The target is a bacterial response regulator receiver protein.

Target sequence: MKTILFVEDEPTLQKTLSLALEQEGYTVKNALDGEIGLNLAKEIKPDLILLDLILPKMDGFEVLDELKKDDSTKSIPVIVLTNLESSQDIEKALVLGANTYLVKANYDLKEVIDKVKENIK

Starting nanobody, numbered sequentially along the chain: QVQLVESGGGLVQAGGSLRLSCAASGFTERIRVMGWYRQAPGKEREFVAAIPWSYDTTYYADSVKGRFTISRDNAKNTVYLQMNSLKPEDTAVYYCAVKVRSGSGSFSFYEYWGQGTQVTVSS

Modelled complex:
């Protein structure tokens, strides 16, 4: 059973995507802010992280940087799922170690699930 | 087919300098990030430096900050690594890497690696 950590502060999207991923056979753990997200990533060592960059407490760039600096979490694939879409935001996330970058406004649910399946191994 | 060609490696005395270059070719998608990694004998490949393709901020591993400088020439699809004040612990194979956008409707990225160039720093 593969576990996904979903770090997202918007509850409707969090519930909708979590249910869809659970229907695909994944266990989903949720965090509503970056500090909780980082702590859970270190505690549970998920098989994949879905990460919004716009988060309360600790923003998603900081979470990503901390995940990729720590030997215990740096190998976990990270898919960014966020409304930020500038080239600078995308390139910063890639430099910090994100595996894939998805813009919320441009994606349907199936595309997110497909990208999870491509990266979770 | 995407190709990365590294050059500029060699043998140098401690305190010396080398300049690496890496030219990327054979792609139709936009480059997003280029960078350098290194692997010393018996160790895992580690990050050295990266430069995004659309803005001026550069990123470095703590072990090389202040000594190494990454730069790019977008017209040539080339990245450079100026390595100054070299130490024996900098001895490694240096790999160039590039992340390019895939052609799909998502912002998925392919990562390509060069064959590496040897840097040896003698004491």
């Amino acid at each position: 059973m593969k576990t996904i950590l979903f770090v997202e502060d918007e509850p409707t999207l969090q519930k909708t995507l979590s249910l869809a991923l659970e229907q695909e056979g994944y266990t989903v753990k949720n965090a509503l802010d970056g500090e909780i997200g980082l702590n859970l990533a270190k505690e549970i060592k998920p098989d994949l992280i879905l990460l919004d960059l716009i988060l309360p407490k600790m923003d998603g760039f900081e979470v990503l940087d901390e995940l990729k600096k720590d030997d215990s979490t740096k190998s976990i694939p990270v898919i960014v799922l966020t409304n930020l879409e500038s080239s600078q935001d995308i390139e910063k996330a890639l430099v910090l170690g994100a595996n894939t970058y998805l813009v919320k406004a441009n994606y349907d649910l199936k595309e997110v699930i497909d990208k999870v399946k491509e990266n979770i191994k | 087919q995407v190709q990365l060609v590294e050059s500029g490696g060699g043998l140098v005395q401690a305190g010396g300098s080398l300049r690496l270059s890496c030219a990327a070719s054979g792609f139709t998608e936009r480059i997003r990030v280029m960078g350098w990694y290194r692997q010393a004998p018996g160790k895992e490949r580690e990050f050295v430096a990266a430069i995004p393709w659309s803005y001026d901020t550069t990123y470095y591993a703590d072990s090389v900050k202040g000594r190494f400088t990454i730069s790019r020439d977008n017209a040539k699809n080339t990245v450079y690594l100026q390595m100054n004040s070299l130490k024996p612990e900098d001895t490694a194979v240096y790999y160039c890497a590039v992340k390019v956008r895939s052609g799909s409707g998502s912002f998925s990225f392919y990562e390509y690696w060069g064959q590496g160039t040897q840097v040896t720093v003698s004491s």

All structures and outcomes described here are model predictions, and none has been measured.

## Round 1: Phe109Arg

Phe109Arg replaces an aromatic ring in the binder's CDR3 with a positive charge. The starting design, which serves as the current lead, has no reliable pose, so the ring has no assignable contacts. The mutation is predicted to be harmful. The variant also lacks a dependable pose, leaving the cause open.

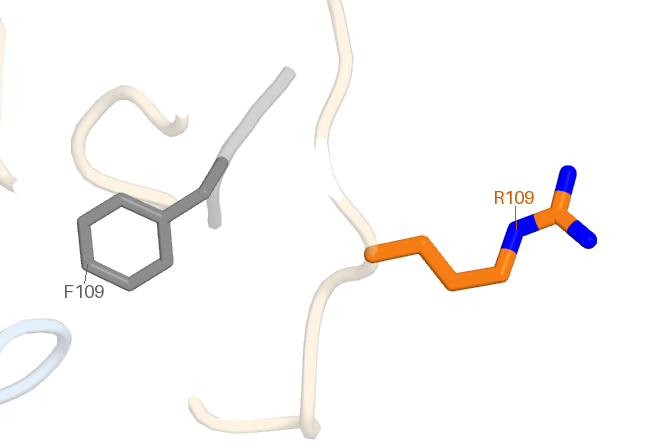
Phe109Arg with the old binder overlaid on the new pose, the old side chain gray and the new one orange; target residues, blue in these close-ups, are too distant to appear. The close-ups each come from a single predicted structure, whose polar contacts are dashed; the description keeps to bonds found in a majority of the models.

## Round 2: Lys99Arg

Lys99Arg keeps a positive charge in CDR3 but enlarges the group carrying it. The lysine's partners are unknown. This conservative exchange is predicted to destabilize the complex, and no trustworthy pose emerges to explain why.

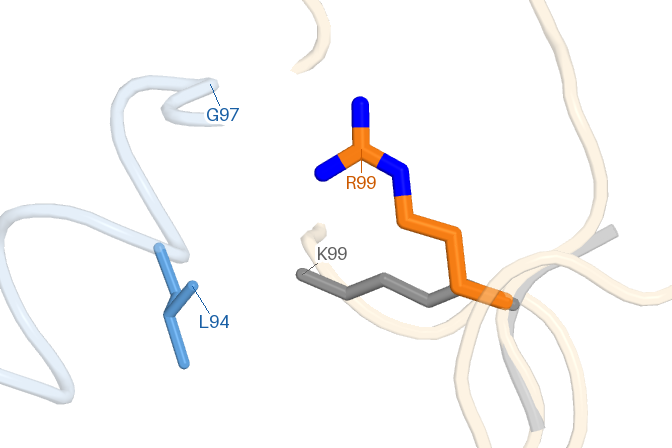
Lys99Arg, with the old binder overlaid on the new pose, near target Leu94 and Gly97.

## Round 3: Tyr55Phe/Ser106Ala/Phe109Arg

Tyr55Phe/Ser106Ala/Phe109Arg removes a hydroxyl from each of CDR2 and CDR3 and repeats the arginine substitution. None of the original residues has established contacts. Together, the mutations are predicted to be harmful. The pose remains uncertain, and since Phe109Arg is unfavorable alone, little can be concluded about the other two.

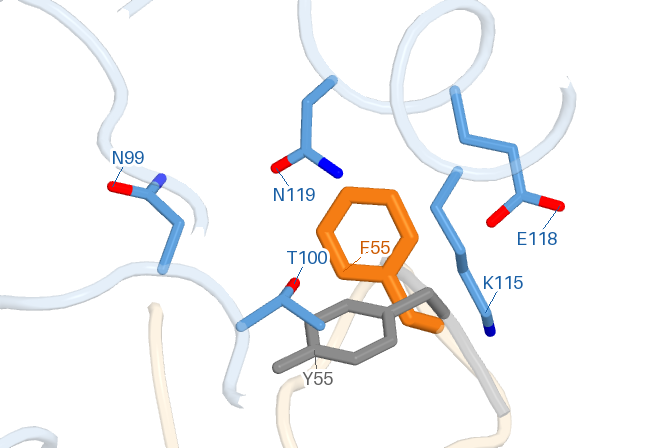
Tyr55Phe, with the old binder overlaid on the new pose, near target Asn99, Thr100, Lys115, Glu118 and Asn119.

## Round 4: Phe107Tyr

Phe107Tyr adds a hydroxyl to a CDR3 ring whose contacts are undefined. The addition is predicted to be harmless, though it brings no gain. The binder still has no settled placement, and the current lead stays.

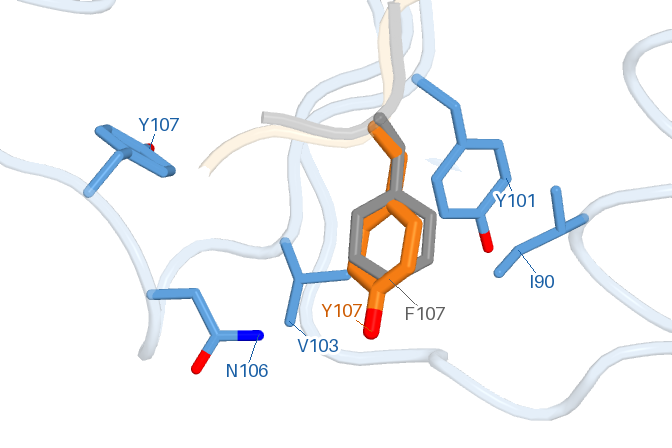
Phe107Tyr with target Ile90, Tyr101, Val103, Asn106 and Tyr107.

## Round 5: Glu29Ser

In CDR1, Glu29Ser trades an acidic residue with no known partner for a small polar one. The change is predicted to leave the complex about as stable as before. Removing this charge does not resolve the pose, and the mutation is not kept.

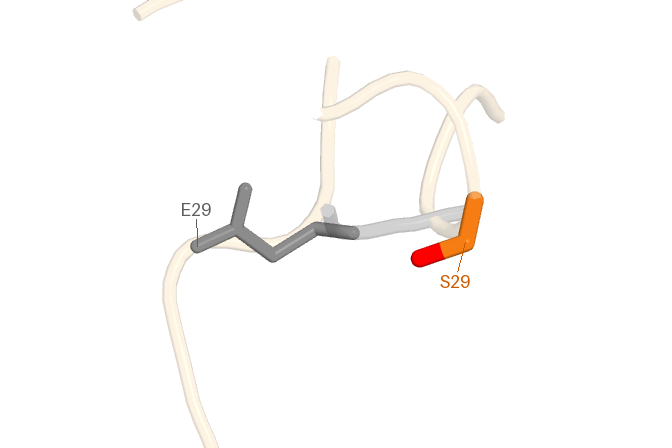
Glu29Ser, with the old binder overlaid on the new pose and no target residue near enough to draw.

## Round 6: Pro52His/Ser106Met/Phe109Trp

Pro52His/Ser106Met/Phe109Trp enlarges one CDR2 and two CDR3 side chains, none with defined contacts. The combination is predicted to destabilize the complex. With the pose still unreliable, the loss cannot be traced to any one position.

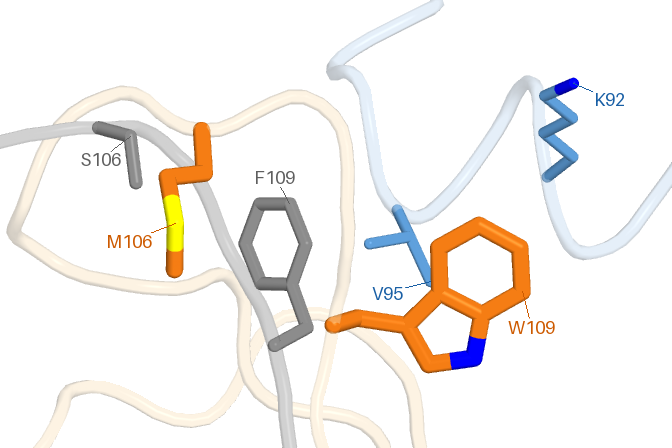
Phe109Trp and Ser106Met, with the old binder overlaid on the new pose, near target Lys92 and Val95.

## Round 7: Pro52Gly/Thr57Ile

Pro52Gly/Thr57Ile swaps a rigid proline for flexible glycine and a polar threonine for hydrophobic isoleucine. Both lie in CDR2, with no partners assigned so far. The pair is predicted to be helpful and becomes the current lead.

A credible pose now appears. Binder Ile57 rests against Glu91, Lys92 and Val95 on a target helix, while binder Gly52 only grazes Glu91 and Val95. Isoleucine suits the valine and the nonpolar stems of the charged residues, and glycine may let the loop approach closely. Their separate contributions are unknown.

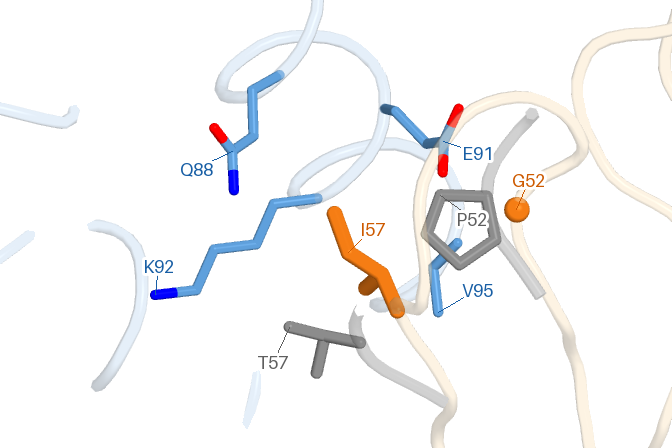
Thr57Ile and Pro52Gly with target Gln88, Glu91, Lys92 and Val95.

## Round 8: Arg32Ile/Tyr55Phe

Arg32Ile/Tyr55Phe makes two binder positions less polar. Arg32, in CDR1, lies against target Leu94. Tyr55, in CDR2, contacts target Ser87, Gln88 and Glu91 and hydrogen-bonds to Glu91 through its backbone. The mutations are predicted to stabilize the complex substantially, and both are carried forward.

Binder Ile32 touches target Glu91 as well as Leu94, and Phe55 keeps all the tyrosine's contacts. Elsewhere, the backbone of binder Trp53 gains a hydrogen bond to target Glu91, and binder Phe109 reaches target Ile90. Binder Lys99 shifts its hydrogen bond from the backbone of target Leu94 to that of target Asn99. A hydrophobic neighbor plausibly suits Leu94 better than a charged one, although neither mutation is isolated here.

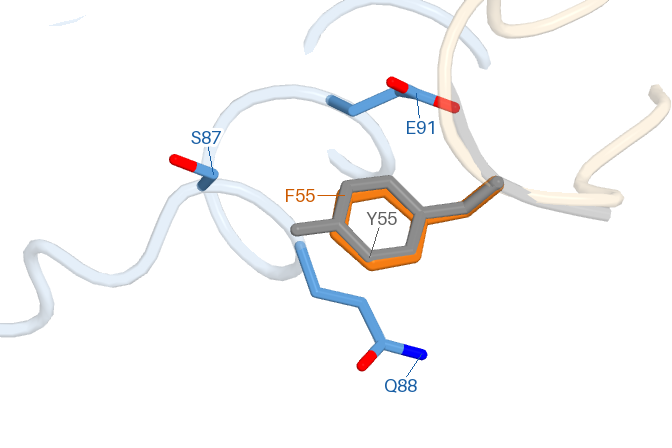
Tyr55Phe with target Ser87, Gln88 and Glu91.

## Round 9: Gly52Lys/Phe109Trp

Gly52Lys/Phe109Trp adds bulk to two binder loops. Gly52 just brushes target Glu91 and Val95, and Phe109 sits against target Ile90, Leu94 and Tyr101. This pair is predicted to be severely harmful. The pose is no longer reliable, perhaps because lysine crowds the helix, tryptophan fits the hydrophobic patch poorly, or both.

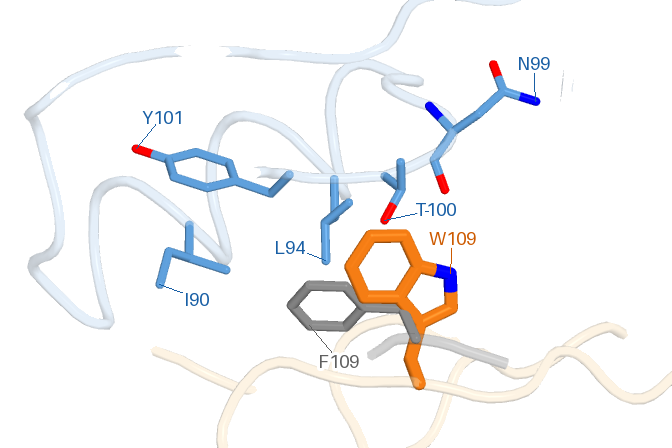
Gly52Lys/Phe109Trp overlaid on the earlier pose, showing Phe109Trp with target Ile90, Leu94, Asn99, Thr100 and Tyr101.

## Round 10: Trp53Arg/Phe109Tyr

Trp53Arg/Phe109Tyr introduces a charge in CDR2 and a hydroxyl in CDR3. Binder Trp53 bonds to target Glu91 through its backbone, while Phe109 covers target Ile90, Leu94 and Tyr101. The result is predicted to destabilize the complex sharply.

Binder Arg53 keeps the backbone bond, but Tyr109 retains only target Leu94. Binder Lys99 also loses its packing with target Leu94 and its bond to the target Asn99 backbone. The hydroxyl may disturb CDR3's seating, though the loss of tryptophan could also matter.

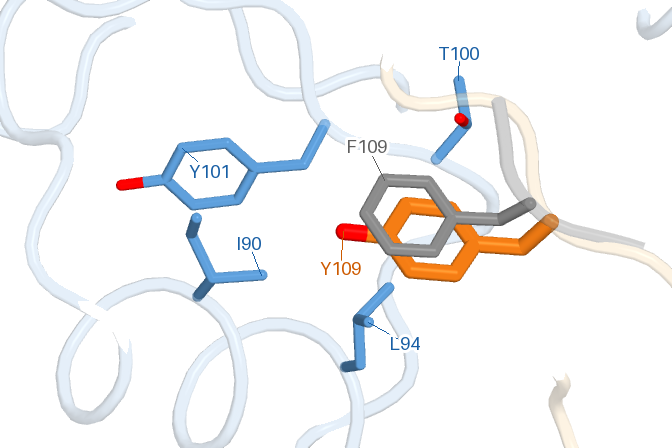
Phe109Tyr with target Ile90, Leu94, Thr100 and Tyr101.

## Round 11: Ser54His/Tyr59Arg/Ser106Ala

Ser54His/Tyr59Arg/Ser106Ala changes two CDR2 residues and one in CDR3. Binder Ser54 makes a backbone hydrogen bond to target Glu91. Binder Tyr59 contacts target Asp65, Val95 and Leu96, hydrogen-bonding to both the side chain and backbone of Asp65. Binder Ser106 has no persistent contact. The set is predicted to be helpful, and all three enter the current lead.

Binder His54 adds a side-chain hydrogen bond to target Glu91 while keeping the backbone one. Arg59 leaves target Asp65 and bonds to the backbones of Val95 and Leu96, still packing against both. Ala106 makes no lasting contact. Arginine is well suited to the carbonyls exposed at a helix end, so either new set of bonds could explain the gain.

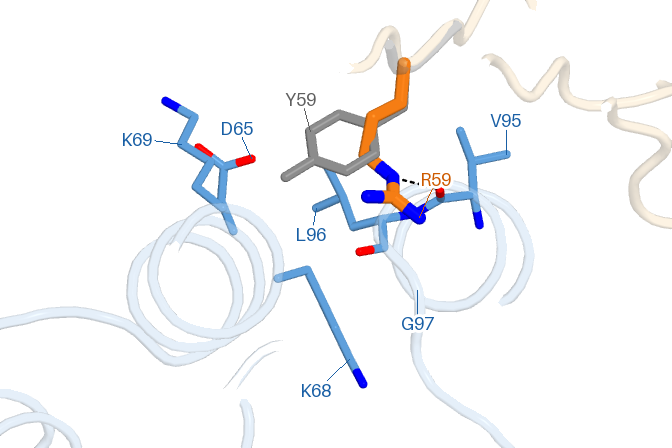
Tyr59Arg with target Asp65, Lys68, Lys69, Val95, Leu96 and Gly97.

## Round 12: Phe107Leu

Phe107Leu replaces a CDR3 ring that leans on target Ile90 and Val103 with a smaller, branched side chain. On its own, the mutation is predicted to stabilize the complex, and it is retained.

Binder Leu107 packs against target Tyr101 instead, on a strand beside the helix. Leucine may fit this surface better than a flat ring, which is compatible with tyrosine offering no gain in round 4, although that variant had no defined pose.

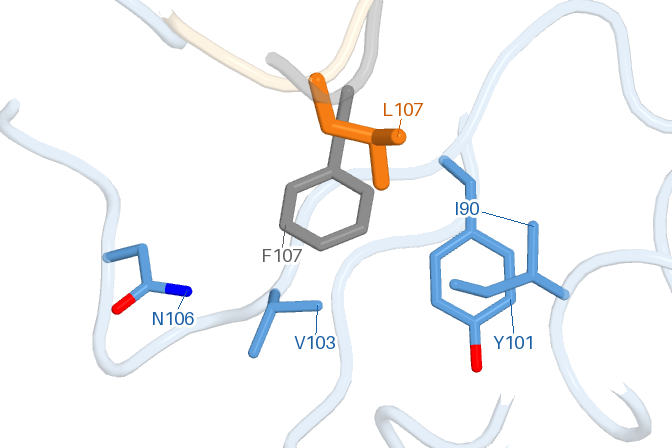
Phe107Leu with target Ile90, Tyr101, Val103 and Asn106.

## Round 13: Gly52His/His54Tyr/Ile57Arg

Gly52His/His54Tyr/Ile57Arg alters three CDR2 residues facing the target helix. Gly52 skims target Glu91 and Val95, His54 bonds twice to Glu91, and Ile57 lies across Glu91, Lys92 and Val95. These mutations are predicted to be strongly harmful.

No dependable pose survives. Crowding at binder position 52, loss of the histidine's bond and a new positive charge near target Lys92 are all possible causes.

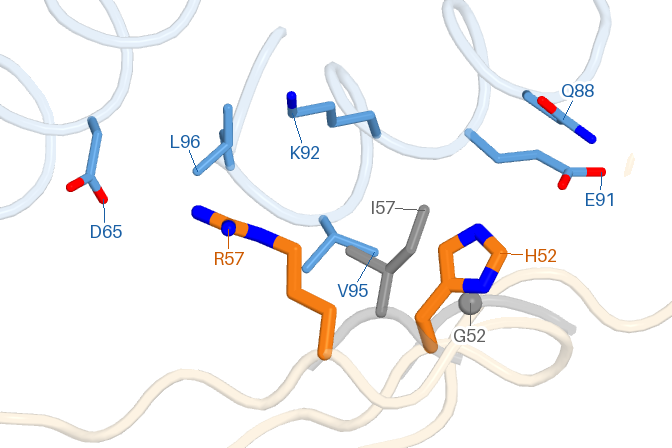
Ile57Arg and Gly52His with target Asp65, Gln88, Glu91, Lys92, Val95 and Leu96.

## Round 14: Gly52His/Phe109Ala

Gly52His/Phe109Ala adds a ring in CDR2 and removes one from CDR3. Binder Gly52 lightly touches target Glu91 and Val95, while Phe109 in the current lead contacts target Ile90, Leu94, Thr100 and Tyr101. The double mutation is predicted to destabilize the complex greatly.

The pose again becomes uncertain. Alanine is probably too small to cover the patch, and histidine may not fit beside the helix, but the two effects cannot be separated.

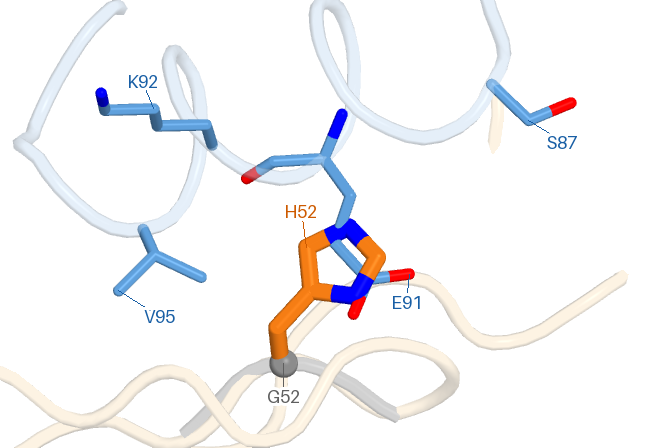
Gly52His in the variant overlaid on the earlier pose, with target Ser87, Glu91, Lys92 and Val95.

## Round 15: Arg59Tyr/Phe109Asp

Arg59Tyr/Phe109Asp restores the original CDR2 tyrosine and places an acid in CDR3. Binder Arg59 packs and hydrogen-bonds at target Val95 and Leu96, and Phe109 spans target Ile90, Leu94, Thr100 and Tyr101. The pair is predicted to be very harmful.

Binder Tyr59 recovers its earlier contacts with target Asp65 but lacks the arginine's backbone bonds. Asp109 packs only against target Thr100 and sits near the like-charged target Glu118. Lost hydrophobic contact and repulsion are likely contributors, and the reversion may add to the cost.

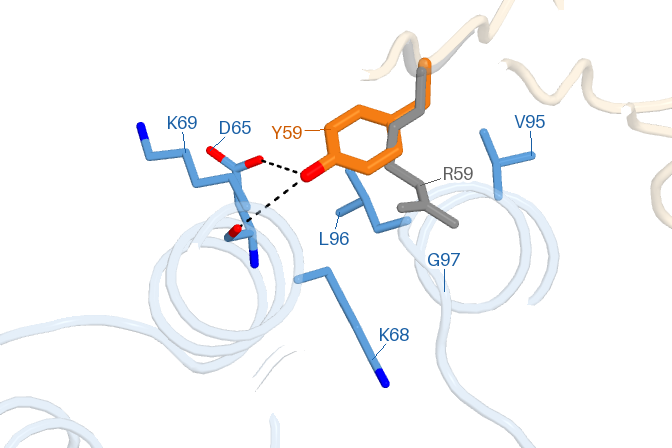
Arg59Tyr with target Asp65, Lys68, Lys69, Val95, Leu96 and Gly97.

## Final design

The best design is the lead from round 12, carrying Arg32Ile/Pro52Gly/Ser54His/Tyr55Phe/Thr57Ile/Tyr59Arg/Ser106Ala/Phe107Leu. It is predicted to form a far more stable complex than the starting nanobody, with a confidently modelled interface.

Final sequence: QVQLVESGGGLVQAGGSLRLSCAASGFTERIIVMGWYRQAPGKEREFVAAIGWHFDITRYADSVKGRFTISRDNAKNTVYLQMNSLKPEDTAVYYCAVKVRSGSGALSFYEYWGQGTQVTVSS

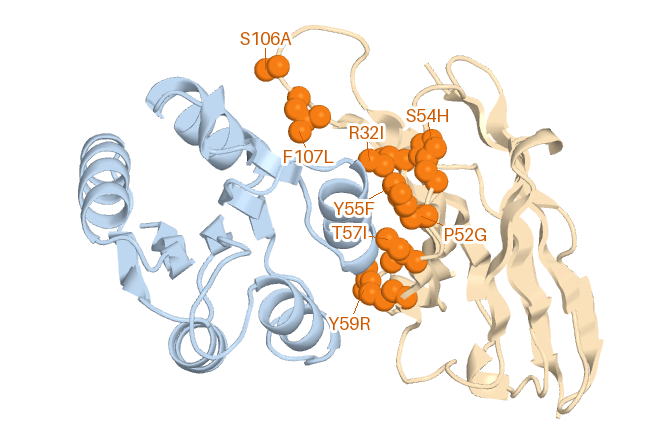
The final complex, with the target pale blue, the binder pale orange and side chains that differ from the start shown as orange spheres.

## What the target wants from a binder

The predictions favor hydrophobic coverage of the target helix around Ile90, Leu94 and Val95 and of the adjacent strand at Tyr101. Binder Ile32, Val33, Ile57, Leu107 and Phe109 supply it, with Phe55 against target Ser87, Gln88 and Glu91.

Target Glu91 is the polar anchor, accepting hydrogen bonds from the backbones of binder residues 53 to 55 and the His54 side chain. Long basic side chains suit the target backbone nearby: binder Arg59 bonds at Val95 and Leu96, and binder Lys99 at target Asn99. Binder Ser108 adds a bond to target Lys115. Binder framework Lys65 remains close to target Lys69, a possible repulsion that is untested.

The predictions favor keeping glycine at binder position 52 and phenylalanine at 109, and avoiding bulk at the first and charge or altered size at the second. Every variant with histidine or lysine at 52, or any replacement at 109, fares worse. Nearly all of those variants carry other mutations too, so these preferences are inferred from a consistent pattern across combinations.